# Substitutions in a minibinder against a PaaI family thioesterase

Our target was a PaaI family thioesterase from Erythrobacteraceae.

Target sequence: MSTRDGTLLPCPDQPGWQEWHVPGPFNRDILGRLLVRDAGDGTARTRIDPLPHMGNVAGYVHGGIISAFADVSLFAGPGILLGKDFAAATTIELSVQFVGAGSMDQPLEAIVSVLRETGRMIFIQGRIVQGDSPVAGFSGIVRKLSA

Starting binder: SMTFFEMFVEKAEEFDDAIEGVDDPEERAEVIDEFLEGHMAEFPSDDPAEKAHAERISNALRRAEQ

The predicted pose of the binder on its target:
Amino acid sequence: MSTRDGTLLPCPDQPGWQEWHVPGPFNRDILGRLLVRDAGDGTARTRIDPLPHMGNVAGYVHGGIISAFADVSLFAGPGILLGKDFAAATTIELSVQFVGAGSMDQPLEAIVSVLRETGRMIFIQGRIVQGDSPVAGFSGIVRKLSA
Amino acid sequence: SMTFFEMFVEKAEEFDDAIEGVDDPEERAEVIDEFLEGHMAEFPSDDPAEKAHAERISNALRRAEQ
């Protein structure tokens, strides 16, 4: 997710959620369906449901999946919170802190905040959880490209 | 105490304003370098991991805007 953003699509089978659709094989085949909702408190929630190929050798969610989920969340969060149509934007910095193992048996959810938006950039902070269990923290900078 | 990321968020509008309309590549690079060096000088951390993260953010900003 470096040069193109996603679009919001209805998701009728998951009431209260929309799909953040990103075209291309990485999102289709690796991350699967990414869901997003406005949490109503100034944050967004994003979600992916673990798939069998996402497991590491110990049977937990691979750190690469956690990082990719954080990366797409840098776009989906501002997408729903700010109503942004990211016509062309790229991640210029992503930092992830792995603090707990991701279970393959539960959805991964991120709680996403837009810290600041400037004319050129959006600054995002979030944390990935499963229920009350912390999985990761993250921050990132998205560069908005001129149309 | 604030991280480098959090401190830069407070300076983000100032950074944006400093490079606005600076189109000459050499002048633009100088403005960016001076701004980032000043911000790094204001970041008072002895933690090697935080210093490394600050350097990565600074380099990412340089690559994005030069």
């Amino acid at each position: 997710m470096s040069t193109r953003d996603g679009t919001l699509l209805p998701c009728p089978d998951q009431p209260g959620w929309q799909e953040w659709h990103v075209p291309g094989p990485f999102n289709r085949d690796i991350l699967g369906r990414l869901l997003v909702r406005d949490a109503g408190d100034g944050t967004a929630r994003t979600r992916i449901d673990p798939l069998p190929h996402m497991g590491n050798v110990a049977g937990y969610v691979h750190g690469g999946i956690i990082s990719a989920f954080a990366d797409v969340s840098l776009f989906a969060g501002p997408g729903i919170l700010l109503g942004k149509d990211f016509a062309a934007a790229t991640t210029i910095e992503l930092s992830v802190q792995f603090v707990g193992a991701g279970s393959m048996d539960q959805p991964l959810e991120a709680i996403v905040s837009v810290l600041r938006e400037t004319g050129r950039m959006i600054f995002i902070q979030g944390r990935i959880v499963q229920g009350d269990s912390p999985v990761a923290g993250f921050s990132g900078i998205v560069r908005k490209l001129s149309a | 105490s604030m991280t480098f990321f959090e401190m830069f968020v407070e300076k983000a509008e100032e950074f944006d304003d400093a490079i606005e309309g600076v189109d000459d590549p050499e002048e633009r690079a100088e403005v960016i370098d001076e701004f980032l060096e000043g911000h790094m000088a204001e970041f008072p951390s002895d933690d090697p991991a935080e210093k490394a993260h600050a350097e990565r953010i600074s380099n990412a900003l340089r690559r994005a805007e030069q």

Every structure and effect you will see was computed, and none was confirmed by experiment.

## Histidine 53 to arginine

We begin in the binder's third helix, where His53 hydrogen-bonded to the target's Glu93 and rested against Ser95. Changing it to arginine improved predicted binding, giving us a new baseline.

Arg53 formed a salt bridge with Glu93 and a hydrogen bond to the target's Ser139. Its length and positive charge probably suited this polar patch, although packing also shifted elsewhere.

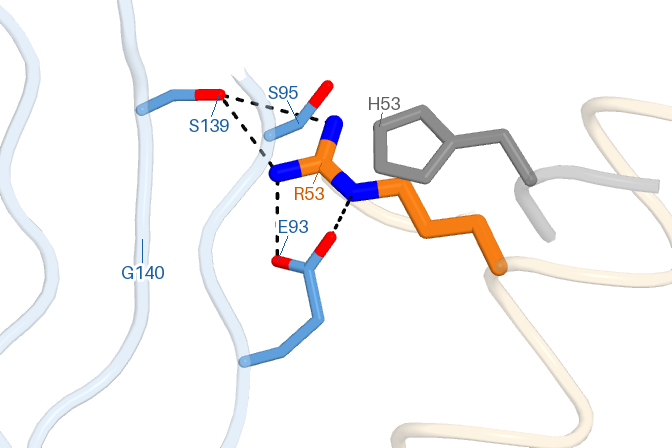
Histidine 53 to arginine beside the target's Glu93, Ser95 and Ser139, with the old side chain gray, the new one orange and target residues blue. These views use one predicted model apiece and draw its polar contacts as dashes; only those that persist from model to model count as bonds in the text.

## Glutamate 65 to phenylalanine

Near the end of that helix, Glu65 made salt bridges with the target's Arg120 and Arg143. With phenylalanine in its place, predicted binding improved, and the substitution was carried forward.

The ring lay against both arginines, Ile92 and Met121, while the binder's Ala64 gained a backbone hydrogen bond to Arg143. Covering nonpolar surface was probably worth more than the exposed charge pairs.

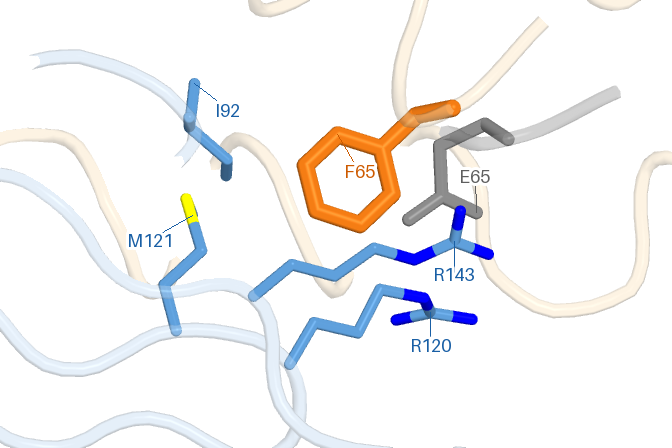
Glutamate 65 to phenylalanine among the target's Ile92, Arg120, Met121 and Arg143.

## Histidine 39 to leucine

His39, in the binder's second helix, had no consistent contact with the target. Leucine here improved predicted binding and joined the baseline.

It made no consistent contact either, so the interface offers no explanation. Leucine favors helices and may have steadied the binder's fold.

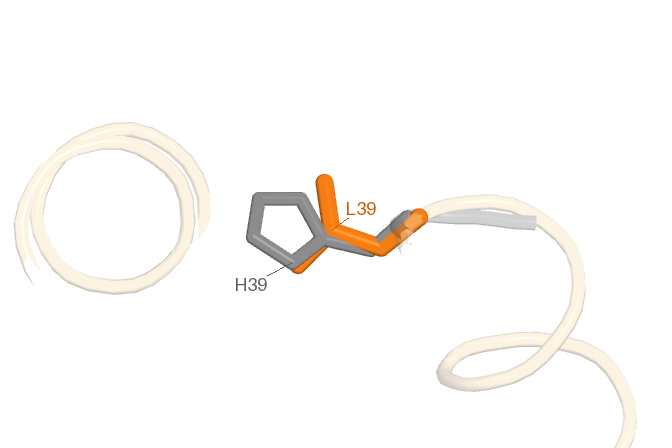
Histidine 39 to leucine, with no target residue near enough to draw.

## Isoleucine 57 to asparagine

Back in the third helix, Ile57 leaned on the target's Glu93. Asparagine at this position greatly reduced predicted binding, so we kept isoleucine.

The complex could no longer be placed reliably, leaving no contacts to interpret. Perhaps a small polar group could not supply isoleucine's close nonpolar fit.

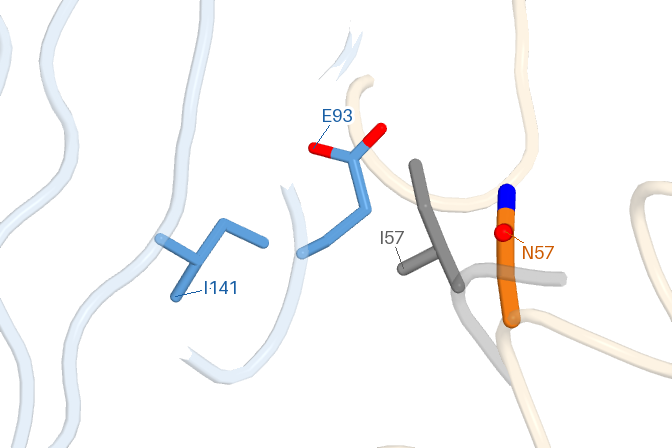
Isoleucine 57 to asparagine near the target's Glu93 and Ile141.

## Glutamate 20 to threonine

In the loop after the binder's first helix, Glu20 formed a salt bridge with the target's Arg120. This step put threonine there. Predicted binding was essentially unchanged, and the baseline stood.

Thr20 hydrogen-bonded to the same arginine, suggesting that a neutral polar partner could serve about as well.

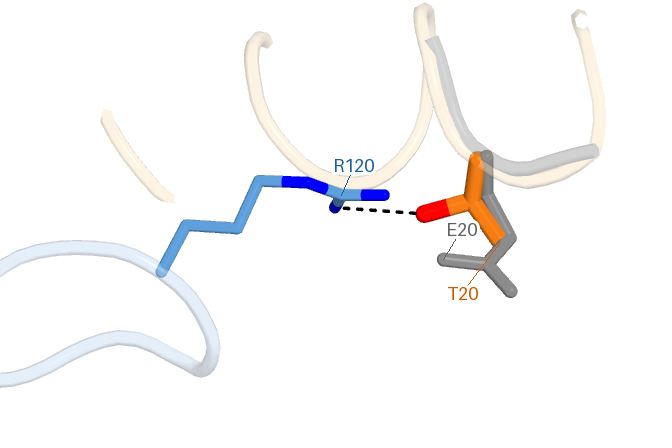
Glutamate 20 to threonine beside the target's Arg120.

## Glutamate 10 to aspartate

Glu10, in the first helix, only grazed the target's Arg116 in the baseline. Shortening it to aspartate left predicted binding about the same, and glutamate stayed.

Asp10 kept the charge and the same marginal contact, so there was probably little to gain or lose.

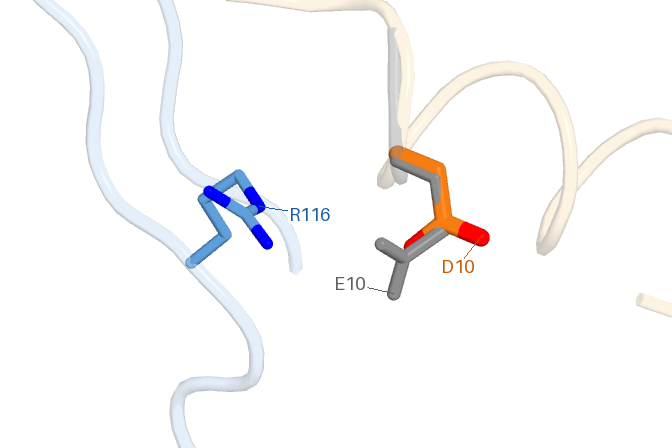
Glutamate 10 to aspartate near the target's Arg116.

## Alanine 12 to phenylalanine

Further along that helix, Ala12 sat against the target's Phe123. When it became phenylalanine, predicted binding was sharply reduced, and we discarded the substitution.

The new ring touched Met121 and Phe123, but the binder shifted position. Its Phe8 lost both of those target residues, and new contacts appeared with the target's Gln97 and Gln125. The space apparently could not hold a ring without displacing the helix.

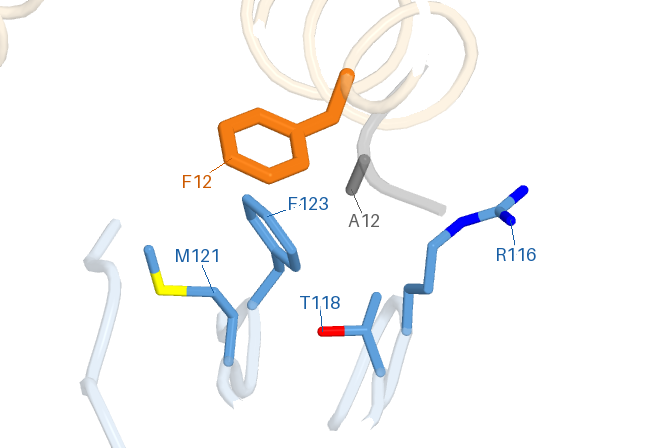
Alanine 12 to phenylalanine near the target's Thr118, Met121 and Phe123.

## Phenylalanine 65 to glutamate

Now we return to the binder's Phe65, which covered the target's Ile92, Arg120, Met121 and Arg143. Restoring glutamate reduced predicted binding, so phenylalanine remained.

The salt bridges to both arginines returned, but the ring's packing disappeared, as did the contact between the binder's Ala64 and the target's Ile92. Both directions of this swap thus pointed to a preference for nonpolar coverage.

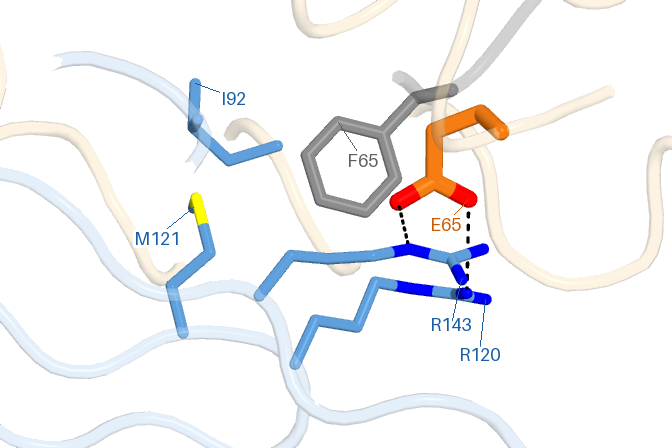
Phenylalanine 65 to glutamate among the target's Ile92, Arg120, Met121 and Arg143.

## Aspartate 16 to arginine

From the first helix, Asp16 reached a target loop, hydrogen-bonding to Thr118 and the backbone of Gly119 and Arg120. Arginine brought a large reduction in predicted binding and was not kept.

No trustworthy binding arrangement emerged. A short carboxylate is well suited to accepting backbone hydrogen bonds, whereas arginine probably forfeited them and brought a positive charge close to the target's Arg120.

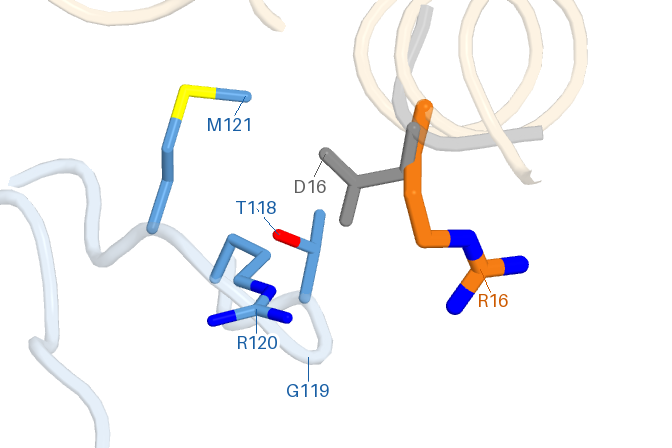
Aspartate 16 to arginine at the target's Thr118, Gly119 and Arg120.

## Glutamate 20 to proline

Here again is the binder's loop residue Glu20, paired with the target's Arg120, this time changed to proline. Predicted binding was reduced, and the baseline held.

Pro20 merely rested against the arginine, and the binder's Asp16 lost a backbone hydrogen bond to it. Unlike threonine, proline offered no polar side chain, and its rigidity may have distorted the loop.

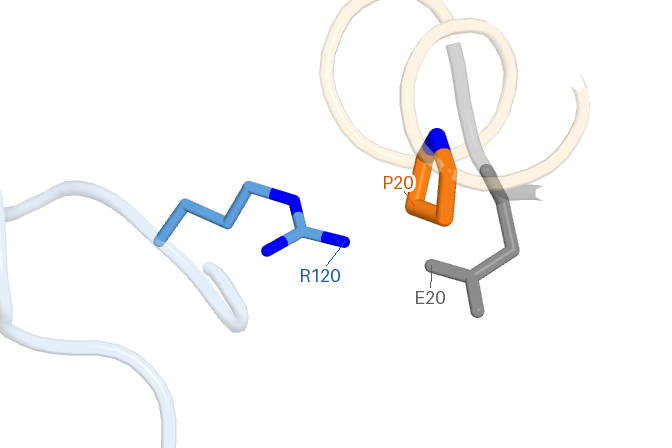
Glutamate 20 to proline beside the target's Arg120.

## Isoleucine 57 to tryptophan

Next, the third helix's Ile57, lying against the target's Glu93, became tryptophan. The result was heavily reduced predicted binding, so isoleucine stayed.

Trp57 touched Glu93 and the target's Ile141, but the binder's Arg53 lost its salt bridge and its Phe5 lost contact with the target's Gly140. The bulk probably crowded these neighbors. Taken with asparagine, this suggested that both size and nonpolar character mattered.

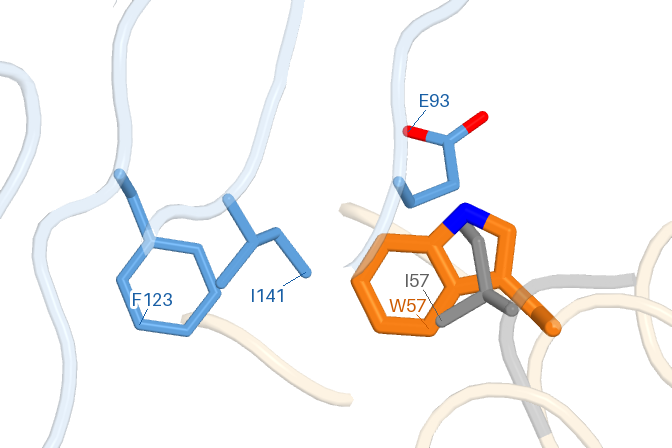
Isoleucine 57 to tryptophan near the target's Glu93, Phe123 and Ile141.

## Phenylalanine 5 to leucine

Early in the first helix, Phe5 spread across the target's strands at Leu115, Phe123, Ser139, Gly140 and Ile141. Predicted binding was strongly reduced with leucine, and we retained the ring.

Leu5 reached only Phe123 and Ile141, and the binder's Arg53 again lost its salt bridge. Leucine was hydrophobic too, but evidently lacked the breadth to cover this patch.

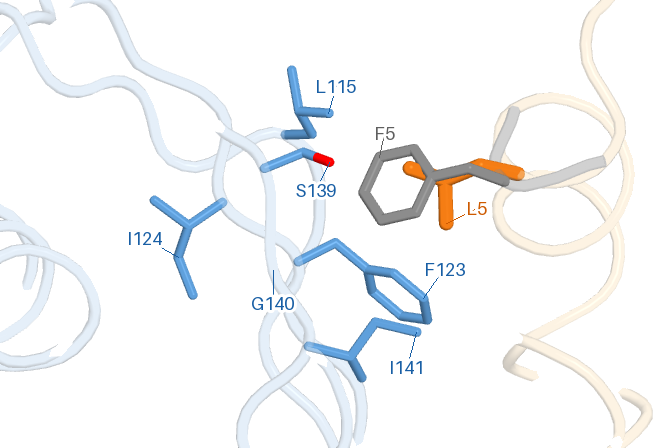
Phenylalanine 5 to leucine near the target's Leu115, Phe123, Ser139, Gly140 and Ile141.

## Glutamate 13 to methionine

Glu13, also in the first helix, lay against the target's Thr118. Methionine left predicted binding effectively unchanged and was not adopted.

Met13 made the same contact, which suggested that the negative charge contributed little.

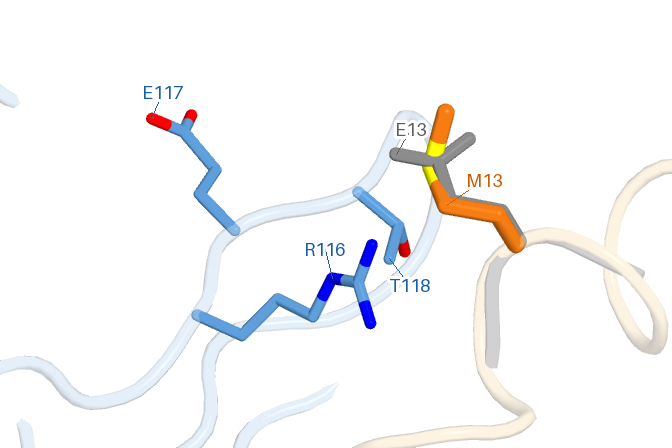
Glutamate 13 to methionine beside the target's Arg116, Glu117 and Thr118.

## Glutamate 13 to valine

The same binder residue, still resting on the target's Thr118, was then changed to valine. Predicted binding stayed roughly level, as did our choice of glutamate.

This short, branched side chain also reached Thr118, so the contact seemed undemanding about length as well as charge.

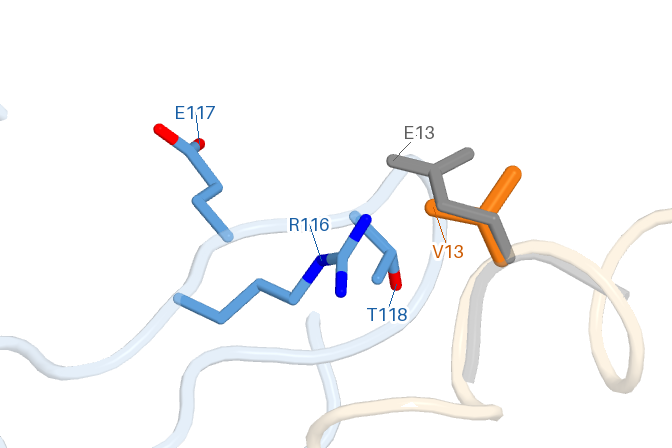
Glutamate 13 to valine beside the target's Arg116, Glu117 and Thr118.

## Leucine 61 to arginine

In the third helix, Leu61 nestled against the target's Ile92. Substituting arginine greatly reduced predicted binding, and leucine was kept.

Arg61 touched the target's Met121 instead of Ile92. The likely cost was placing a charge in greasy surroundings with no acidic partner on the target.

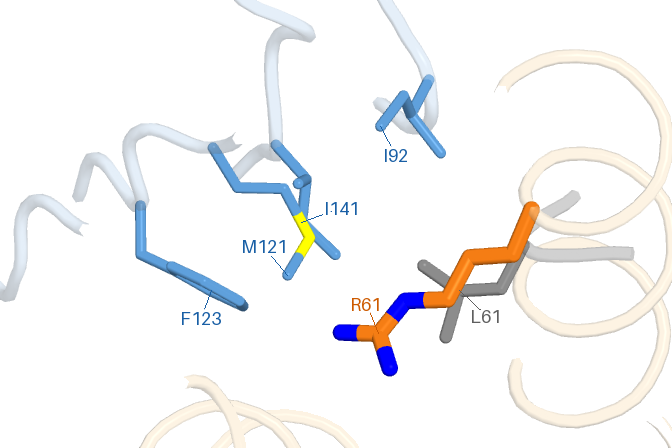
Leucine 61 to arginine among the target's Ile92, Met121, Phe123 and Ile141.

## Arginine 56 to methionine

Arg56, on the same helix, formed a salt bridge with the target's Glu93. With methionine, predicted binding was virtually unchanged, and the baseline stood.

Met56 made no lasting target contact, and the binder's Arg53 slipped off the target's Ser95. Arg53 still paired with Glu93, however, which may have made Arg56 dispensable.

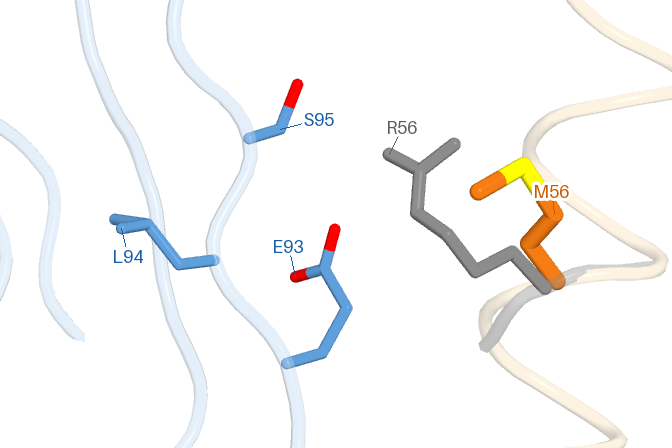
Arginine 56 to methionine near the target's Glu93 and Ser95.

## What the target wanted

The best design combined histidine 53 to arginine, glutamate 65 to phenylalanine and histidine 39 to leucine. Its interface was modelled with confidence, and predicted binding was greatly improved over the start.

Final binder: SMTFFEMFVEKAEEFDDAIEGVDDPEERAEVIDEFLEGLMAEFPSDDPAEKARAERISNALRRAFQ

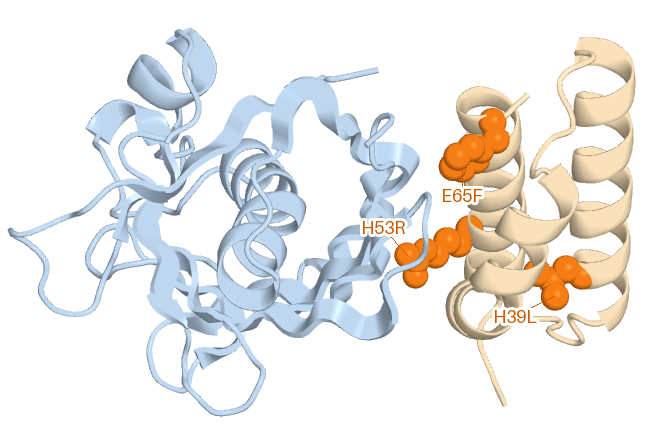
The final complex, with the target pale blue, the binder pale orange and the substituted side chains as orange spheres.

So what should you take away? The predictions favored well-fitted nonpolar side chains from the binder's first and third helices: a broad ring at 5, a small residue at 12 against the target's Phe123, isoleucine at 57, leucine at 61 against the target's Ile92, and a ring at 65.

For polar anchors, they favored the binder's Asp16 at the target's Thr118 to Arg120 loop and its Arg53 beside the target's Glu93. Away from the interface, they preferred leucine to histidine at 39. Binder positions 10, 13 and 56 tolerated the substitutions tried, and 20 accepted a neutral polar residue.

They argued against large rings at binder positions 12 and 57, asparagine at 57, a smaller side chain at 5, proline at 20, arginine at 16 or 61, and trading the ring at 65 for salt bridges.